User: The target is a DUF3630 family protein from Fluviicola.

Target sequence: MENPIKYSYKLRPGYGSDELLIELDGKDQPDELQTDLILILEQNGFKLTELKDIWQNDEWSFIFRSQQGVVLLSRDTVWDFFFLMGENNQADILKLDEILSKNPLFEKLNVNNSDYQ

Starting minibinder: MSLRERAEALAREVEAVVAEYENDPDQLDKMVGIAKDKMRENARLFRELQDQGLFDLLRLLSDAKKLVADTYRARKAQ

In silico complex, binder last:
């Protein structure tokens, strides 16, 4: 039985930057996206080491560590936008792109990098 | 730069993004995207401010973020 696609994501550069990040949209199911992302990261060698509620910025910050370094999963609690970003750790972002691209719940959206110039 | 200087500079950068795009209804999504990226690129700053209890500076940044959201909503409704 095929799982329906539930979420979308982009692998994109930051505006005015060559560093890549993953931007994710849970559509109508942001709490499920959060749970699924934490599980996916923990199943793939990323250990959740810290959760910070930066309430003045409407942000939940989930800090993961791998052998390569730090990955931040951030959720905006007003808009329910998510991003994954490495802290000097592009290798893990590329690894996570590969992991998500193979997960049937996720659809990878096309990106035109010139849109972020 | 000190944490205060970094927070103040980031707030000014975000405000400048609003000033650049607020009158272009076709670019309001880009305005939000650029502003969010500036905040994201400074995620360590937010954590440092939180860890040091510098809540006046977090509020300064939160006010800049609120300006973006308020501008988006006001212009989108027109």
């Amino acid at each position: 039985m095929e799982n329906p696609i539930k979420y979308s994501y982009k692998l994109r550069p930051g505006y005015g930057s060559d560093e890549l990040l993953i931007e994710l949209d849970g559509k109508d199911q942001p709490d499920e996206l959060q749970t699924d992302l934490i599980l996916i990261l923990e199943q793939n060698g990323f250990k959740l080491t810290e959760l910070k509620d930066i309430w003045q910025n409407d942000e939940w910050s989930f800090i993961f560590r791998s052998q390569q370094g730090v990955v931040l999963l951030s959720r905006d609690t007003v808009w329910d936008f998510f991003f994954l970003m490495g802290e000097n750790n592009q290798a893990d972002i590329l690894k996570l792109d590969e992991i998500l691209s193979k997960n049937p719940l996720f659809e990878k959206l096309n990106v035109n990098n010139s849109d972020y110039q | 730069m000190s944490l205060r200087e970094r927070a103040e500079a980031l707030a000014r950068e975000v405000e400048a993004v609003v000033a650049e795009y607020e009158n272009d209804p076709d670019q309001l999504d880009k305005m939000v995207g650029i502003a969010k990226d500036k905040m994201r690129e400074n995620a360590r700053l937010f954590r440092e401010l939180q860890d040091q209890g510098l809540f006046d500076l977090l509020r300064l940044l939160s006010d800049a973020k609120k300006l973006v959201a308020d501008t988006y909503r006001a212009r989108k409704a027109q």

Model: Every structure and outcome here is computed, and none has been confirmed by experiment.

User: Does binding get worse or better with the binder replacement S62F?

Model: Much worse, the prediction says. S62, in helix 3, hydrogen-bonds to the backbone of target Q56, while the mutant has no reliably placed complex. Phenylalanine lacks the hydroxyl and may be too bulky beside this loop. The starting design remains the reference, meaning the best design so far.

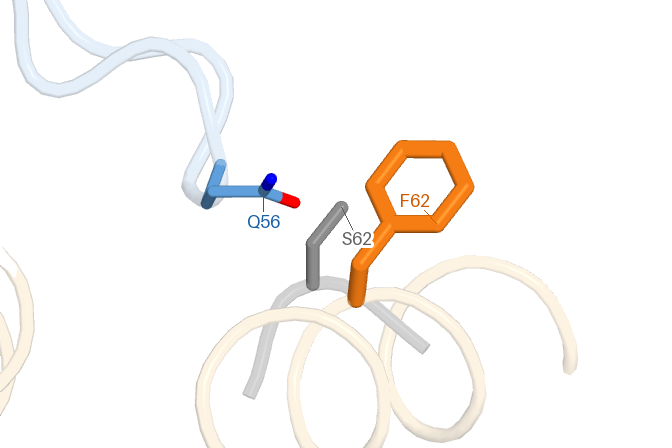
S62F is shown near target Q56, with the old side chain gray, the new one orange and the target's residues blue. In every panel, a dashed line is a polar contact in that particular model; the discussion ignores those that don't recur across predictions.

User: Would R6Q disrupt binding to the target?

Model: Yes, severe disruption is predicted, and the mutant cannot be positioned with confidence. Binder R6 lies in helix 1 and has no consistent contact with the target, so the interface doesn't explain this. R6 stays.

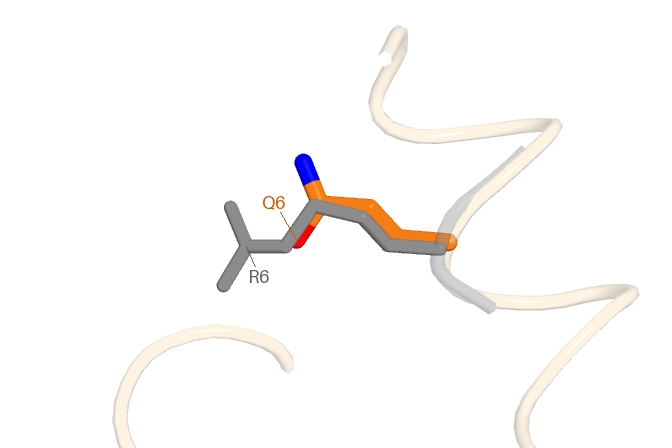
R6Q is shown, with no target residue close enough to be drawn.

User: What would you expect if R40A were applied to the binder?

Model: Expect weaker binding. R40, in helix 2, lies against L21, F83 and M85 on the target's strands. Alanine keeps F83 and M85 but no longer reaches L21, and binder R47 loses its salt bridge to target E87 while gaining contact with target S61. Arginine's long carbon stem probably covers this hydrophobic patch better, and it is retained.

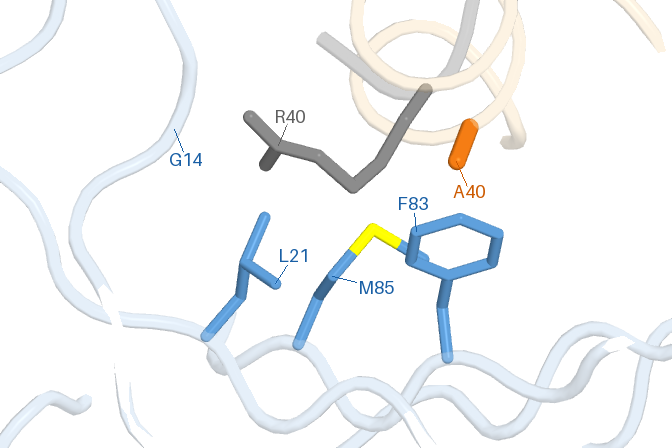
R40A is shown with target G14, L21, F83 and M85.

User: Is the R59E mutant better, worse or the same as the reference?

Model: Worse, as modelled. Binder R59, in helix 3, only grazes target Q56, and glutamate makes no lasting contact. Binder K65 gains a salt bridge to target D58, but binder R40 comes away from target L21. Reversing the charge near an acidic part of the target may hurt, although the contacts don't establish that. The reference is unchanged.

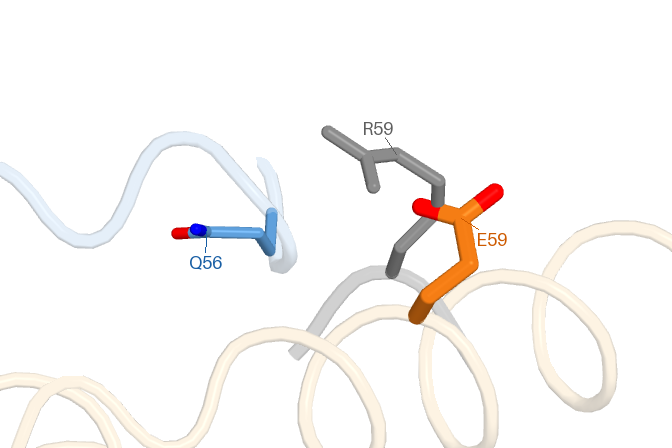
R59E is shown with target Q56.

User: Does K65R improve complementarity at the interface?

Model: No, predicted binding worsens sharply. Binder K65, in helix 3, forms a salt bridge with target D76 and a hydrogen bond to the backbone of target N57. The mutant yields no dependable arrangement of the complex. Since the charge is conserved, the site seems to need lysine's length or compact tip, so K65 stays.

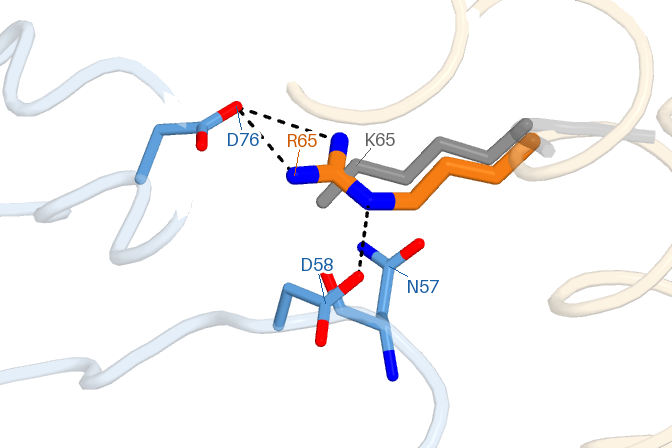
K65R is shown with target N57, D58 and D76.

User: Is binding worse or better with R44L?

Model: Most likely neither. Binder R44, in helix 2, makes a salt bridge with target E87, whereas leucine simply rests against that residue. Binder R47 meanwhile switches its salt bridge from target E87 to target E50. Pairing with E87 therefore looks dispensable, but with no gain the reference keeps R44.

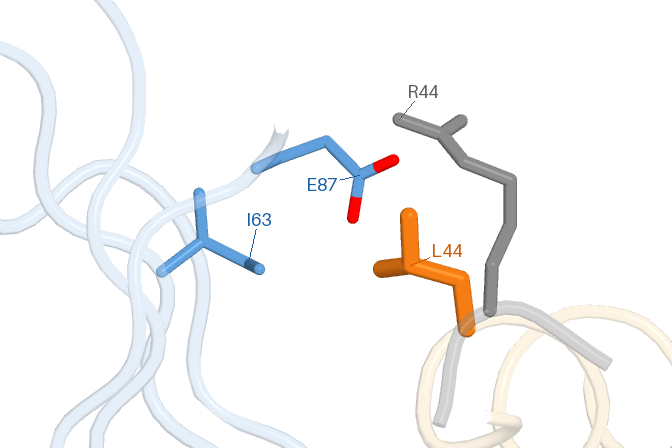
R44L is shown with target I63 and E87.

User: Would D37I disrupt binding?

Model: Yes, drastically, according to the prediction. Binder D37, in helix 2, forms a salt bridge with target R12, lies against target Y15 and hydrogen-bonds to its backbone. With isoleucine, no convincing binding mode emerges. A hydrocarbon side chain can supply neither polar interaction, which likely explains the loss. D37 is kept.

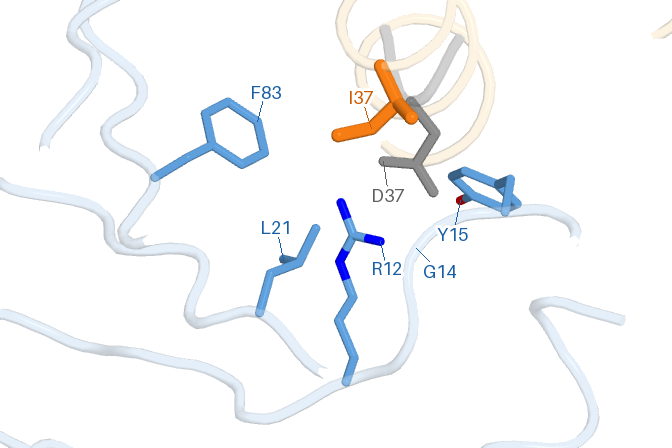
D37I is shown with target R12, G14, Y15, L21 and F83.

User: What would you expect from R40Y?

Model: Weaker binding, probably. Of binder R40's partners on the target, tyrosine keeps F83 but leaves L21 and M85. It instead meets target E59, S74, D76 and F81, with a hydrogen bond to D76. These contacts apparently don't make up for the original ones, so arginine stays.

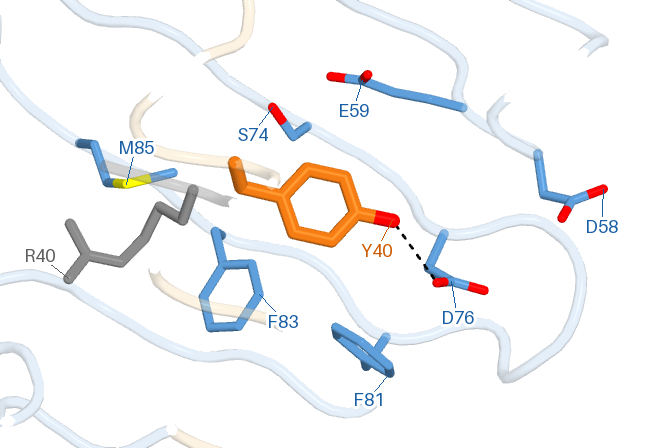
R40Y is shown with target D58, E59, S74, D76, F81, F83 and M85.

User: How does R59L compare with the reference: better, worse or the same?

Model: It is predicted to be far worse, with the binder's placement left uncertain. The light touch of binder R59 on target Q56 can't account for that. Both leucine and glutamate remove a positive charge, which may matter, but why leucine fares worse is unclear. R59 remains.

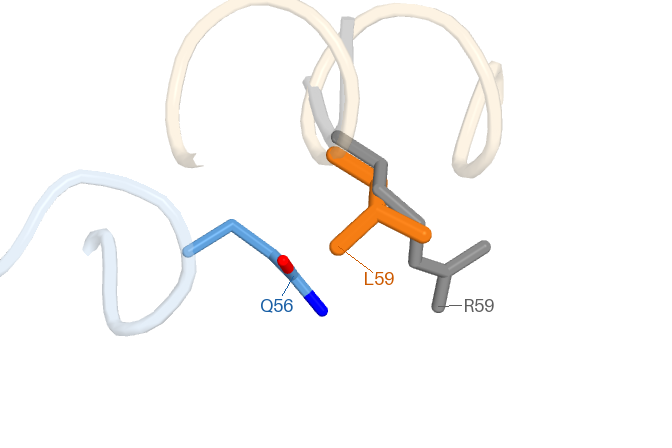
R59L is shown with target Q56.

User: Does G33M make the interface more complementary?

Model: Yes, computed binding improves. Binder G33, in helix 2, scarcely reaches target Y15. Methionine nestles against both Y15 and target Y116. Its flexible, nonpolar chain suits aromatic rings and plausibly fills space that glycine leaves empty; it also favors a helix more than glycine does. This mutant becomes the reference.

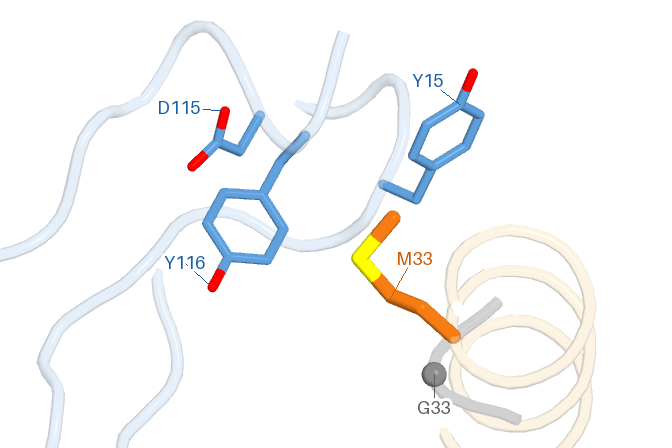
G33M is shown with target Y15, D115 and Y116.

User: Does binding get worse or better with F46K?

Model: Better, most likely. Binder F46, in helix 2, leans on target N57, while lysine forms a salt bridge with target E59. Binder A35, K36 and M39 also come against target W79, though binder R59 and S62 lose hydrogen bonds to target Q56. The charge pair and the packing around the tryptophan seem to outweigh those losses. The reference now carries G33M and F46K.

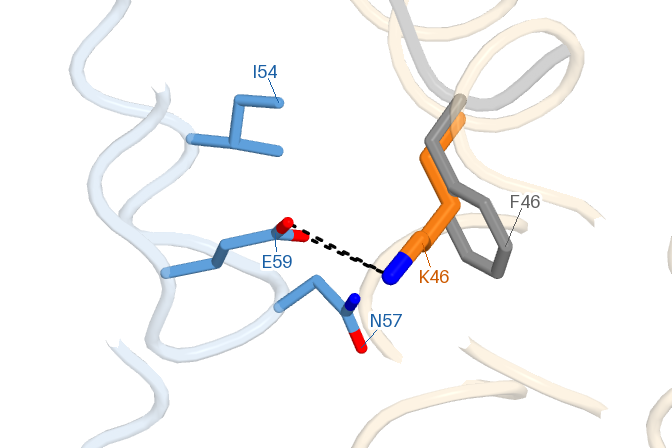
F46K is shown with target I54, N57 and E59.

User: Would E41H disrupt binding to the target?

Model: Yes, a large loss is predicted. Binder E41, in helix 2, just brushes target Y15, and histidine has no regular partner on the target. So small a change in contact doesn't explain the result. E41 is retained.

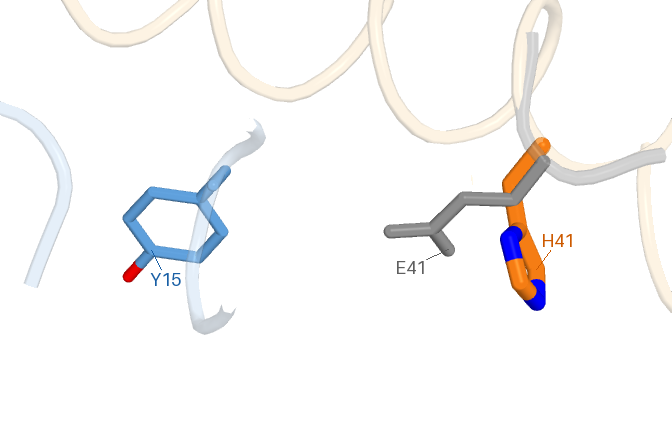
E41H is shown with target Y15.

User: What would you expect if the reference carried R40Q?

Model: Expect much weaker binding. Glutamine removes binder R40's like-charge encounter with target R12 and hydrogen-bonds to target S74, but it keeps only F83 of the hydrophobic patch. Binder A35, K36 and M39 also lose hold of target W79. Alanine, tyrosine and glutamine all give up target L21 and the positive charge, so arginine's reach, its charge or both may be needed. R40 stays.

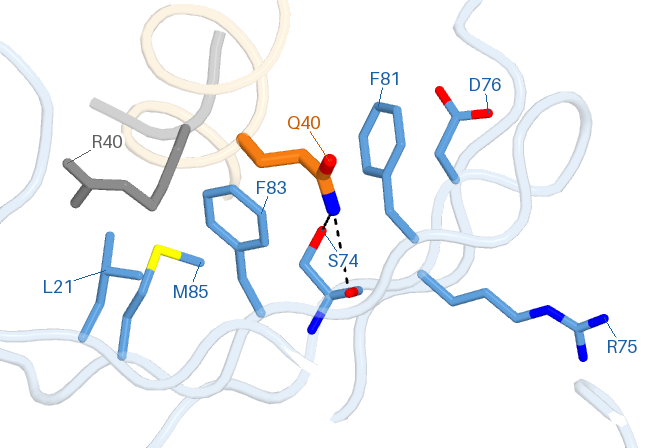
R40Q is shown with target L21, S74, R75, D76, F81, F83 and M85.

User: Is E41A better, worse or the same as the reference?

Model: Worse in the prediction, though less so than E41H. Alanine also loses binder E41's faint contact with target Y15, and binder D51 ends up near the like charge of target E50. Glutamate might support the binder's own structure or its charge balance, but that is conjecture. The reference stands.

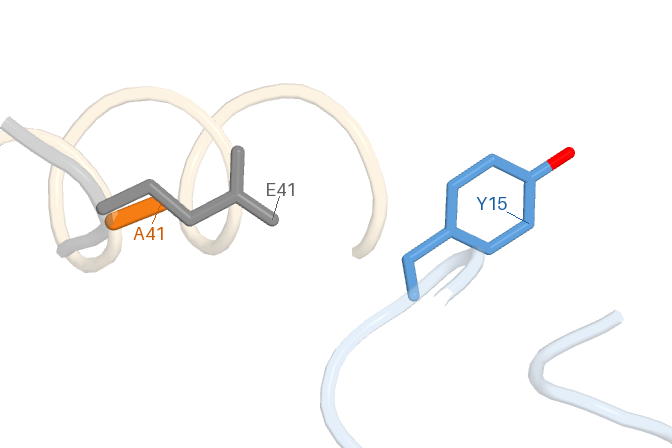
E41A is shown with target Y15.

User: Does L61F improve complementarity with the target?

Model: No, modelled binding worsens greatly. Binder L61, in helix 3, hardly meets target N57, and phenylalanine does press against it. However, binder A35 loses its packing on target W79, binder K65 its backbone hydrogen bond to W79, and binder K66 its contact with target V78. The larger ring may shift the binder away from that loop, so leucine is kept.

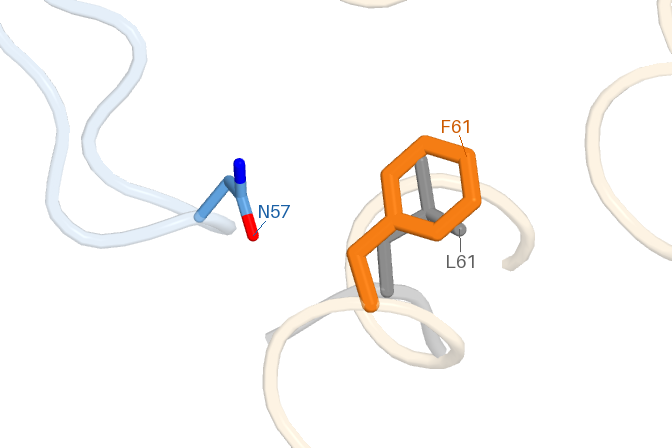
L61F is shown with target N57.

User: Is binding worse or better with A43G?

Model: Worse, most likely. Binder A43, in helix 2, lightly touches target L72 and M85, and glycine maintains neither contact. Binder K30 also loses target Y15, and binder R47 loses target I63. Removing the methyl group probably leaves a small gap and loosens the helix. A43 stays.

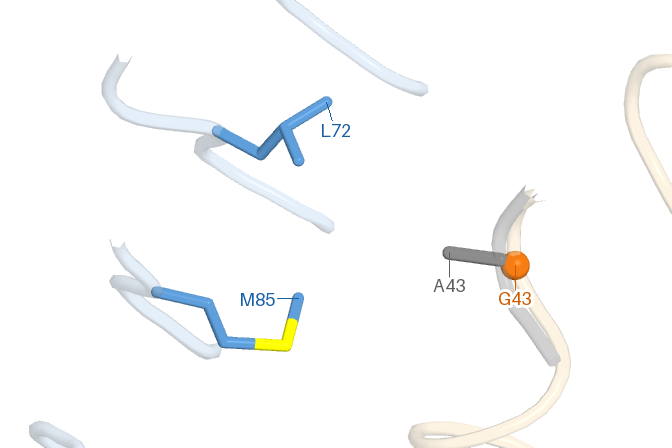
A43G is shown with target L72 and M85.

User: Would Q50N disrupt binding?

Model: No, it is predicted to enhance binding. Binder Q50, in helix 2, sits against target I54 and hydrogen-bonds to the backbone of target D53. Asparagine keeps the I54 contact and drops the hydrogen bond. The shorter side chain may fit more easily, but the contacts alone don't explain the gain. This mutant becomes the reference.

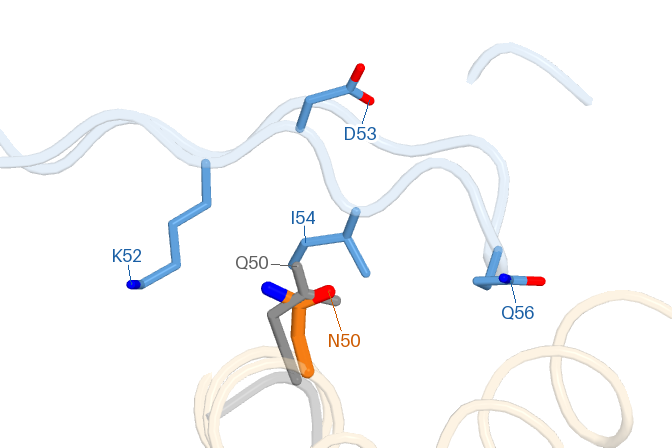
Q50N is shown with target K52, D53, I54 and Q56.

User: Which design is best overall?

Model: The one combining G33M, F46K and Q50N. It is predicted to bind far better than the starting design, with a confidently modelled interface.

Final sequence: MSLRERAEALAREVEAVVAEYENDPDQLDKMVMIAKDKMRENARLKRELNDQGLFDLLRLLSDAKKLVADTYRARKAQ

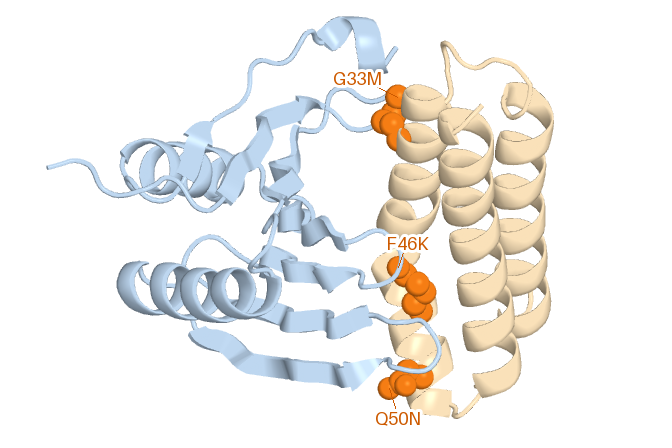
The whole final complex is shown with the target pale blue, the binder pale orange and the side chains that differ from the start as orange spheres.

User: What does this target want from a binder?

Model: The predictions favor an interface carried by binder helices 2 and 3. On helix 2, they favor methionine at 33 against target Y15 and Y116, aspartate at 37 for target R12 and the Y15 backbone, and arginine at 40 across target L21, F83 and M85. Further along, they prefer alanine to glycine at 43, lysine at 46 for target E59, and the shorter amide, asparagine, at 50 beside target I54. Position 44 accepts arginine or leucine.

On helix 3, they favor lysine at 65 for target D76 and N57, and a small polar serine at 62 beside the target's Q56 to D58 loop. Packing around target W79 also appears worth protecting.

They argue against bulky rings at binder positions 61 and 62, a nonpolar residue at 37, and arginine at 65. They also discourage replacing binder R6, E41 or R59, so a residue with little or no target contact isn't necessarily free to change.